An antibody approaching this site on a metal-sensitive transcriptional regulator from Leptospira faced a problem of charge and shape. The helical surface mixed many lysines and arginines with a few acidic and uncharged residues. Such long, flexible side chains are comfortable in water, and a binder has to repay them for any water it displaces.

Target sequence: MDKKLESSKKIQDRLSRLEGHLKSVKRMVEEGKPCNDVIHQIAAVQAALSKVAKLMIEDHFSHSILAQTKSPELKTDLKEFMASIDNYFRTIH

Starting antibody Fv: VH: QVQLQQSGAELVKPGASVKLSCKASGYSSTNSDVYWVKQRPGQGLEWIGEIDTDDGDTNFNEKFKSKATLTVDKSSSTAYMQLSSLTSEDSAVYYCTRGWYFTYWGQGTLVTVSA VL: DIQMTQSPASLSVSVGETVTITCRASENIDAELAWYQQKQGKSPQLLVYAIGLLKDGVPSRFSGSGSGTQYSLKINSLQSEDFGSYYCQHDDNDIYTFGGGTKLEIK

Backbone model:
């Protein structure tokens, strides 16, 4: 089975779910829901989009970069680099 | 309008297998998955796994990967879950669900494993 | 991976009271958090999705909130039809984890 095609399906499913979520936020605005409640949901949609982008970046790293790397030492270094970047962004919030 | 009709209660012996069904009607969504959930008597909910009715691809809770087999018959809009090597721990109500955020639920199928 | 710890396990309350049920994640989670209600002898039903969005038809006395590791379902002015069990659920990249449940009983 084509791994790139499966990853694209999962990304598309997450985006389809987000379309539904965003549509619900639009309805909150139409119904005049409190601003604070709408802003909270906008932030939730933003966070979910960022997670989709992170998944796409990780998939690209795994399939295009790491998979093309033949040196075991370089593979380890690249994995540690990505883990360090991920940990850094989790820490500075 | 959306209905998930599940098969009837099962009384089975330890070591046997059982095959449960879930037939959808009126379902229209971009989410093509069917999800399965276990509930032991008086206890909480556990997600078992899911099957994509478009291509048969599955995803499992690791706890159930060797216990449950998921299949689908597209022509009848029916998903199946087979439970193998049954023990008393498998006695539960089993639900199928569909939709984003588990919107639609079947009525549940009671499986009782008794010697 | 991510564990959802729900509290309290059970609660005896009277009609008209306000109830808060808590769900704690073992690590920070995103907005993929839902709440389900299960009445005695019935299938679970979706109440709340994406932390605080009510499913159509759910009364406004229900509200969901939370961030980080701490999430809550609040029921204002409890009604007799609200007794039953409540479950939180998190979707961690297609791995679904339910909380242990909270049983609301009439006092």
């Amino acid at each position: 089975m084509d791994k790139k095609l499966e990853s694209s399906k999962k990304i598309q499913d997450r985006l389809s779910r987000l379309e539904g979520h965003l549509k619900s936020v639009k309805r909150m605005v139409e119904e005049g829901k409190p601003c604070n409640d709408v802003i909270h949901q906008i932030a939730a949609v933003q966070a979910a989009l960022s997670k989709v982008a992170k998944l796409m970046i990780e998939d690209h790293f795994s399939h295009s970069i790491l998979a093309q790397t033949k040196s075991p030492e370089l593979k380890t270094d690249l994995k540690e680099f990505m883990a360090s970047i991920d940990n850094y962004f989790r820490t500075i919030h | 309008q959306v209905q998930l009709q599940q098969s009837g209660a099962e009384l089975v012996k330890p070591g046997a297998s059982v095959k449960l069904s879930c037939k959808a009607s009126g379902y229209s969504s971009t989410n093509s998955d069917v999800y399965w959930v276990k509930q032991r008597p008086g206890q909480g909910l556990e997600w078992i796994g899911e099957i994509d009715t478009d291509d048969g691809d599955t995803n499992f809770n690791e706890k159930f990967k060797s216990k449950a087999t998921l299949t689908v018959d597209k022509s009848s809009s029916t998903a199946y879950m087979q439970l193998s090597s049954l023990t008393s721990e498998d006695s539960a109500v089993y639900y199928c669900t569909r939709g984003w955020y588990f919107t639609y639920w079947g009525q549940g199928t009671l499986v009782t494993v008794s010697a | 991976d991510i564990q959802m710890t729900q509290s309290p396990a059970s609660l005896s309350v009277s009609v008209g009271e306000t109830v808060t049920i808590t769900c704690r994640a073992s690590e920070n989670i995103d907005a993929e958090l839902a709440w389900y209600q299960q009445k005695q002898g019935k299938s679970p039903q979706l109440l709340v999705y994406a932390i605080g969005l009510l499913k159509d038809g759910v009364p406004s006395r229900f509200s969901g909130s939370g961030s980080g590791t701490q999430y809550s379902l609040k029921i204002n002015s409890l009604q007799s039809e609200d007794f039953g069990s409540y479950y939180c659920q998190h979707d961690d990249n297609d791995i679904y984890t339910f909380g242990g449940g909270t049983k609301l009983e009439i006092k």

All structures and outcomes here were computed, not measured, with effects on binding inferred from how well each modelled interface scored. Antibody residues are marked HC (heavy chain) or LC (light chain) and numbered sequentially along each chain; unmarked residues belong to the target. Each candidate was built on, and compared with, the best design so far, called the baseline.

## Candidate 1: HC W100D

HC W100D exchanged a large aromatic residue in CDR-H3 for a small acid. The tryptophan's contacts were unknown, because the starting antibody could not be placed reliably on the target. Predicted binding was unchanged, and the tryptophan stayed. The aspartate lay against R17 and formed a backbone hydrogen bond with it, but no salt bridge appeared.

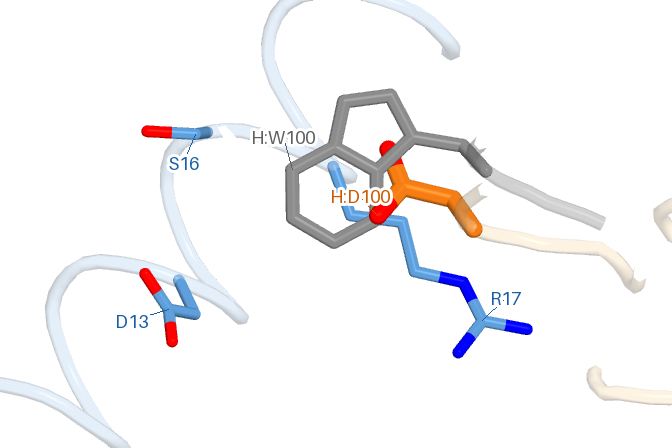
HC W100D near D13, S16 and R17, with the old side chain in gray, the new one in orange and target residues in blue. Only one of the repeated predictions is pictured each time, with dashes for its possible hydrogen bonds; only those that persist from model to model count as bonds in the text.

## Candidate 2: HC D33Y

HC D33Y replaced an aspartate in CDR-H1, again with no dependable contacts to compare against. The mutation was predicted to boost binding and became the baseline. The tyrosine rested against D13 and hydrogen-bonded to it. An aspartate in that location would probably have repelled D13, whereas tyrosine offered a hydrogen-bond donor without the negative charge.

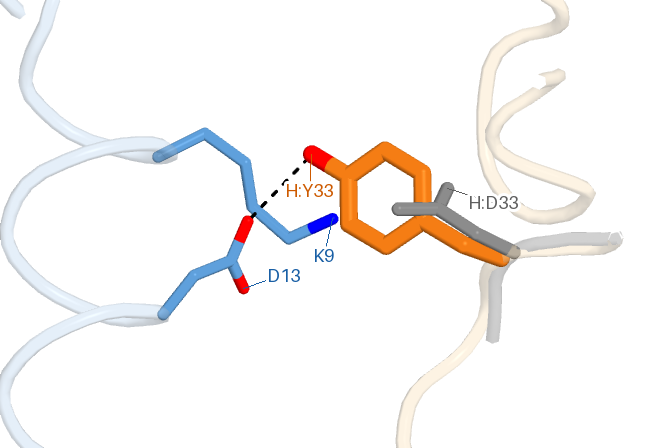
HC D33Y with target residues K9 and D13.

## Candidate 3: LC N93P

In CDR-L3, LC N93P removed an asparagine that hydrogen-bonded to R14. This candidate ranked higher and was carried forward. The proline only grazed R14, but the antibody shifted on the target, and salt bridges formed from HC E50 to K10, HC D55 to K9 and LC D92 to K51. Proline restricts the backbone, so it may have favored a loop shape that brought these acids to their partners.

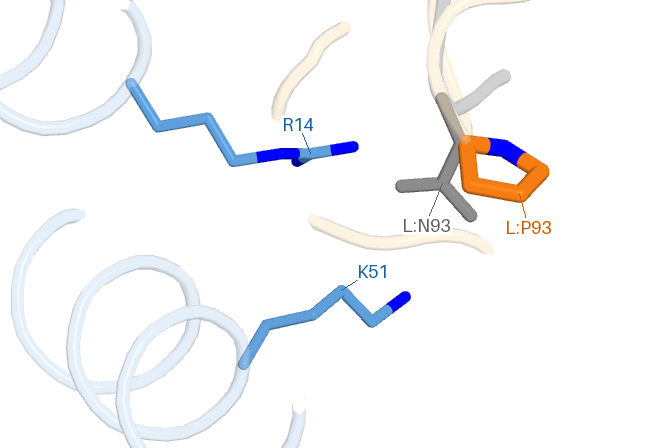
LC N93P with target residues R14 and K51.

## Candidate 4: LC Y49E

LC Y49E altered a framework tyrosine that hydrogen-bonded to S24. The ranking held level, and the baseline stood. Glutamate scarcely reached S24, and the salt bridge between HC E50 and K10 disappeared. Neither interaction seemed essential.

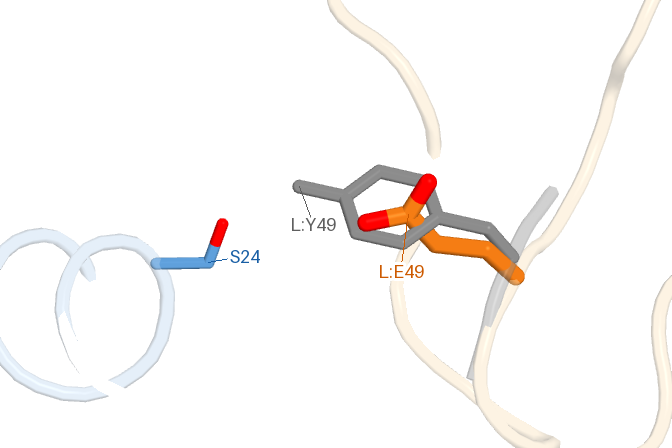
LC Y49E beside target residue S24.

## Candidate 5: HC S28T/V34T

HC S28T/V34T changed CDR-H1 residues that had no persistent contact with the target. Predicted binding stayed about the same, and the pair was set aside. Neither threonine engaged the target, which probably explained the indifference. The bridge from HC E50 to K10 vanished again, suggesting that it was marginal.

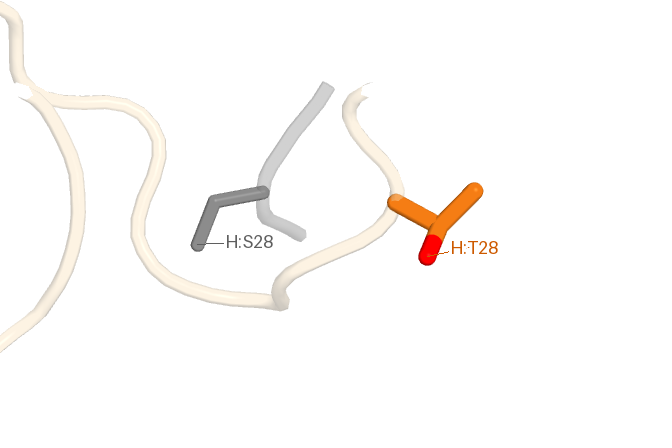
HC S28T, with no target residue near enough to be drawn.

## Candidate 6: HC D57A

HC D57A trimmed a CDR-H2 aspartate that brushed K9. The candidate ranked alongside the baseline and was not kept. Alanine made no lasting contact, and the bridges from HC E50 to K10, HC D55 to K9 and LC D30 to K51 were lost. Meanwhile HC Y33 hydrogen-bonded to K9 and LC D94 paired with K10, so the lysines appeared able to change partners at little cost.

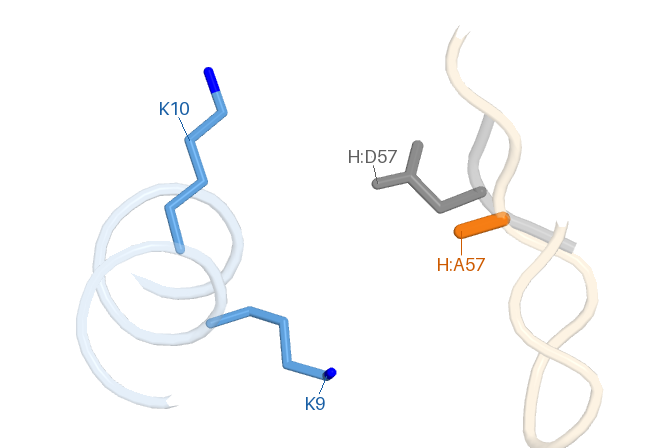
HC D57A with target residues K9 and K10.

## Candidate 7: HC Y33K/LC D30N

HC Y33K replaced the tyrosine that packed against and hydrogen-bonded to D13. It was combined with LC D30N, which neutralized a CDR-L1 aspartate lying against K51 in a salt bridge. Predicted binding was essentially unchanged, and neither was retained. The lysine formed a salt bridge with D13, the asparagine only skimmed A47 and K51, and HC E50 lost K10. The mutations could have been individually neutral or mutually offsetting.

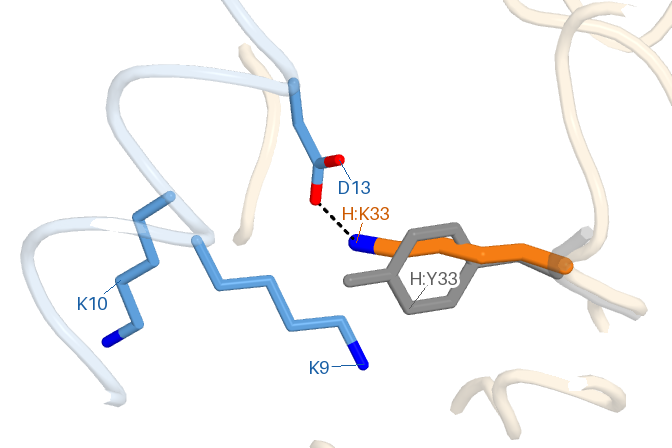
HC Y33K, from the double mutant, with target residues K9, K10 and D13.

## Candidate 8: HC D52A

HC D52A removed a CDR-H2 carboxylate that sat against K9 and formed a salt bridge with it. No real change in binding was predicted, so the baseline remained. Alanine kept only faint contact with K9, but HC D54 took up a bridge to that lysine. The acid-rich loop apparently had a substitute at hand.

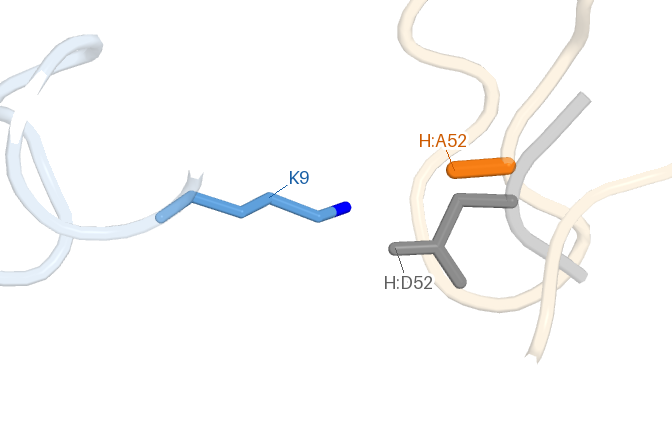
HC D52A beside target residue K9.

## Candidate 9: LC D92T

LC D92T changed the CDR-L3 aspartate paired with K51. It ranked no higher or lower and was dropped. Threonine hydrogen-bonded to R14 instead, while HC E50 again parted from K10. The new hydrogen bond may have compensated for an exposed ion pair of modest worth.

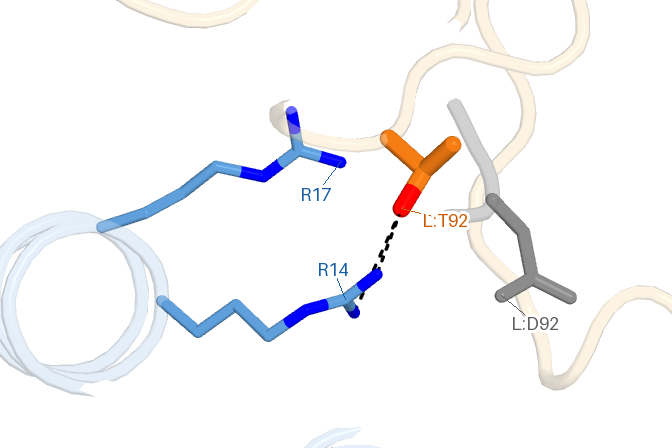
LC D92T with target residues R14 and R17, the old binder superimposed on the new pose.

## Candidate 10: HC Y33K

HC Y33K was next made alone, again giving up the tyrosine's hydrogen bond and packing with D13. Predicted binding matched the baseline, which kept its tyrosine. Lysine bridged to D13, while the pairs of HC E50 with K10 and LC D30 with K51 were lost. Tyrosine and lysine can both donate a hydrogen bond to a carboxylate, which plausibly explained why either served where the original aspartate had done less well.

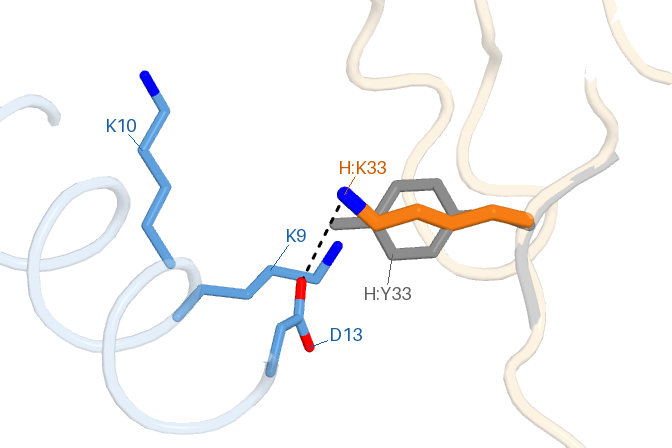
HC Y33K as a single mutation, with target residues K9, K10 and D13.

## Candidate 11: HC D52P

HC D52P put proline in place of the aspartate that contacted and bridged to K9. The ranking barely moved, and the mutation was left behind. Proline had no steady partner, but HC D54 again paired with K9, LC D94 switched from R14 to K10, and LC P93 gained a backbone hydrogen bond to R14. HC D55 lost its bridge to K9, as did LC D30 to K51. As with alanine, neighboring acids seemed to cover the loss.

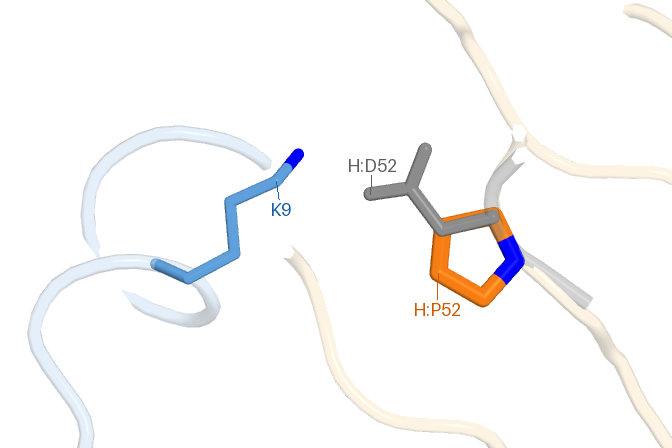
HC D52P beside target residue K9.

## Candidate 12: HC Y101F/LC D30S

HC Y101F removed the hydroxyl from a CDR-H3 tyrosine lying against R17, and LC D30S replaced the aspartate that contacted and paired with K51. Together they left predicted binding unchanged and were not adopted. Phenylalanine still packed against R17, while serine just reached A47. LC E32 moved its salt bridge from R17 to K51, and HC E50 lost K10. The preserved ring and the replacement partner for K51 probably limited any cost.

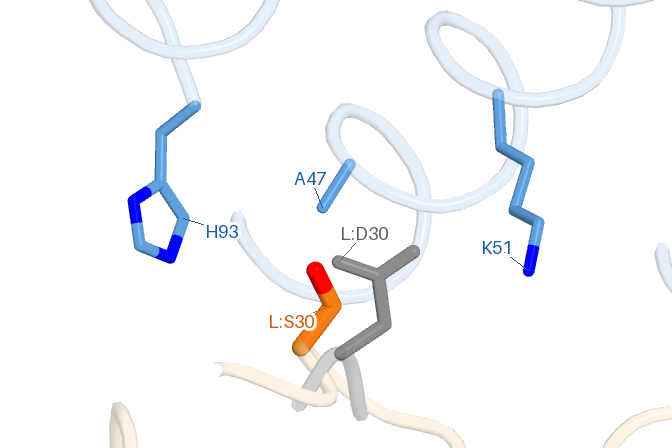
LC D30S with target residues A47, K51 and H93.

## Candidate 13: HC T103A/LC D91N

HC T103A shortened a CDR-H3 residue with no steady target contact, and LC D91N neutralized a CDR-L3 aspartate that formed a salt bridge with R17. The candidate was predicted to bind more tightly, and both mutations entered the baseline.

The alanine remained out of contact, whereas the asparagine made side-chain and backbone hydrogen bonds with R17. LC P93 gained a backbone hydrogen bond to R14, LC D94 moved from R14 to K10, and HC E50 and HC D55 lost their lysine partners. Well-aligned neutral hydrogen bonds may have suited R17 better than another charge, although the contributions of the mutations could not be separated.

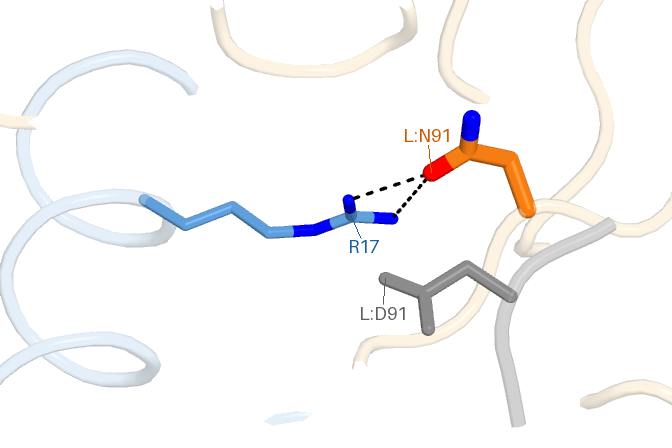
LC D91N beside target residue R17.

## Candidate 14: LC N91Q

LC N91Q lengthened by a methylene group the amide that held R17 through side-chain and backbone hydrogen bonds. Predicted binding was reduced, so asparagine stayed. Glutamine kept only the backbone bond, and the hydrogen bonds from HC Y101 to R17 and LC P93 to R14 also disappeared. Restoring the HC E50 bridge to K10 and separating HC D57 from the like-charged E6 did not compensate. The longer side chain probably disturbed a closely fitted network around the arginines.

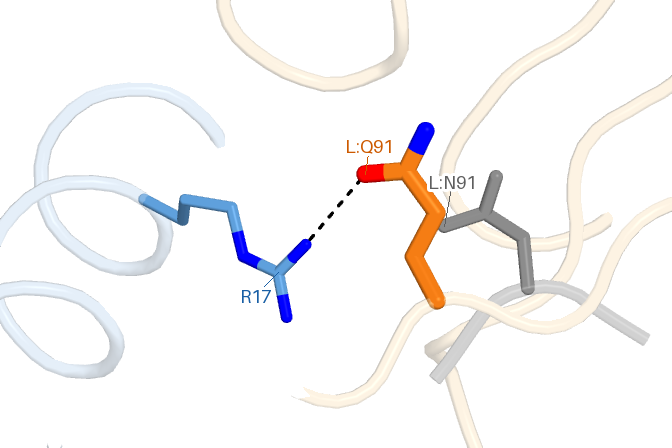
LC N91Q beside target residue R17.

## Candidate 15: LC I51A

LC I51A reduced a CDR-L2 isoleucine that made no persistent contact with the target. It ranked higher and became the baseline. Alanine did not engage the target either, and the only change noted was that LC A31 no longer packed against A44. The contacts did not explain the gain, though less bulk might have let the neighboring loops settle differently.

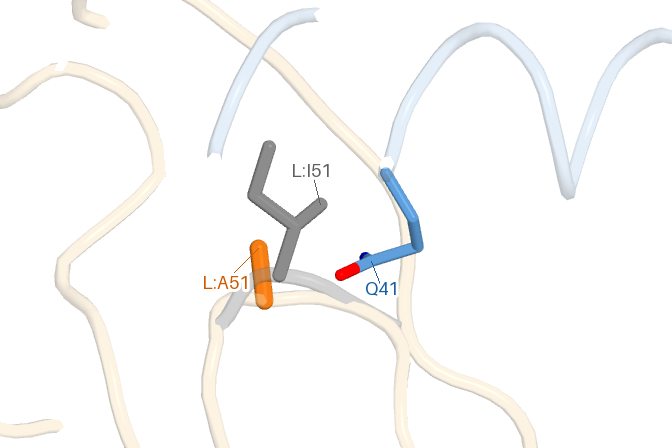
LC I51A near target residue Q41.

## Candidate 16: LC L53I

LC L53I moved the branch point of a CDR-L2 side chain that lay against M28 and Q41. Predicted binding was unaffected, and leucine was retained. Isoleucine covered the same residues and reached S24 as well, suggesting that this patch accepted either aliphatic shape.

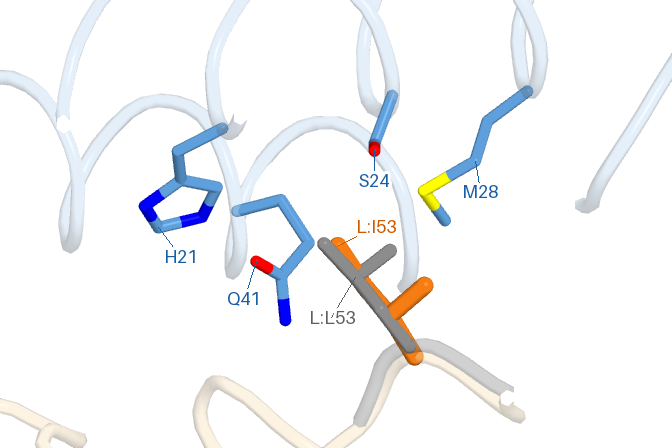
LC L53I with target residues H21, S24, M28 and Q41.

## Candidate 17: HC S28T

HC S28T, now on its own, added a methyl group to a CDR-H1 serine that stood clear of the target. The candidate tied with the baseline and was not taken up. Threonine likewise found no partner, consistent with a position outside the interface.

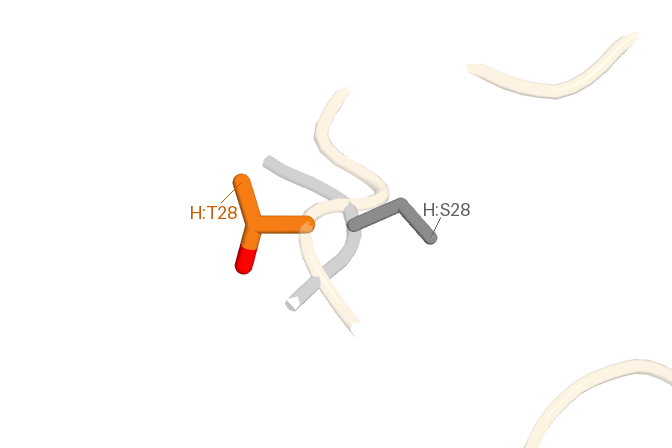
HC S28T as a single mutation, with no target residue within drawing range.

## Candidate 18: LC P93F

LC P93F replaced the proline that packed against R14 and R17 and made a backbone hydrogen bond to R14. Predicted binding was about equal, leaving proline in place. Phenylalanine lay against D13, R14 and R17, but the backbone bond was gone, as was the LC D92 bridge to K51. Broader packing may have balanced these losses, so proline's rigidity was evidently not the only workable solution.

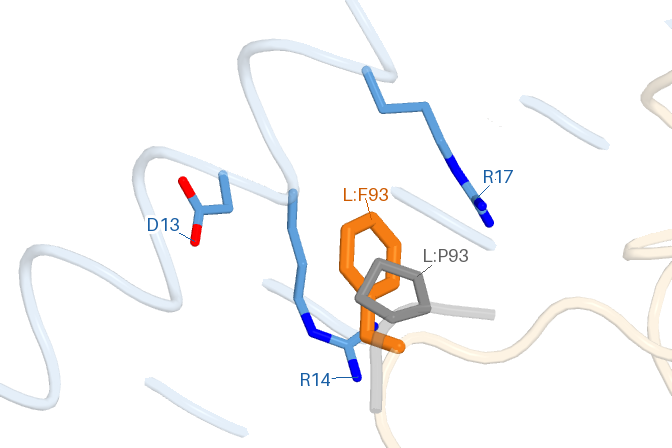
LC P93F with target residues D13, R14 and R17.

## The resulting design

The best design was candidate 15, carrying HC D33Y/T103A and LC I51A/D91N/N93P. It ranked far above the starting antibody, although its predicted interface was only moderately confident.

Final sequence: VH: QVQLQQSGAELVKPGASVKLSCKASGYSSTNSYVYWVKQRPGQGLEWIGEIDTDDGDTNFNEKFKSKATLTVDKSSSTAYMQLSSLTSEDSAVYYCTRGWYFAYWGQGTLVTVSA VL: DIQMTQSPASLSVSVGETVTITCRASENIDAELAWYQQKQGKSPQLLVYAAGLLKDGVPSRFSGSGSGTQYSLKINSLQSEDFGSYYCQHNDPDIYTFGGGTKLEIK

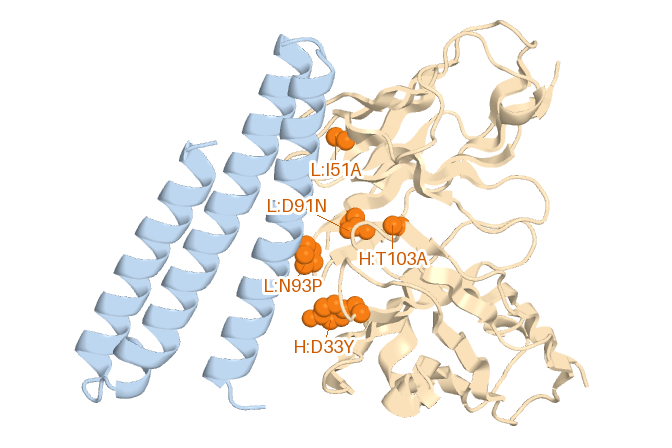
The final complex, with the target in pale blue, the binder in pale orange and side chains that differ from the start as orange spheres.

The predictions favored a binder organized around R17, D13 and R14. R17 was met by the aromatic rings of HC W100 and HC Y101, the carboxylate of LC E32 and the short amide of LC N91. D13 was best served by a hydrogen-bond donor at HC 33, either tyrosine or lysine. At LC 93, proline was preferred to asparagine beside R14, and phenylalanine later did about as well.

Farther along the site, LC Y49 met S24, LC A50 met H21 and Q41, and either leucine or isoleucine at LC 53 covered M28 and Q41. Just outside the interface, alanine was favored over isoleucine at LC 51. Acids supplied the surrounding salt bridges: HC D52 to K9, LC D94 to K10, LC D92 to R14 and K51, and LC D56 to R27. The lysine pairings shifted readily and seemed individually expendable.

The predictions argued against an aspartate at HC 33 facing D13, against lengthening the amide at LC 91, and against assuming that so basic a surface would reward every negative charge.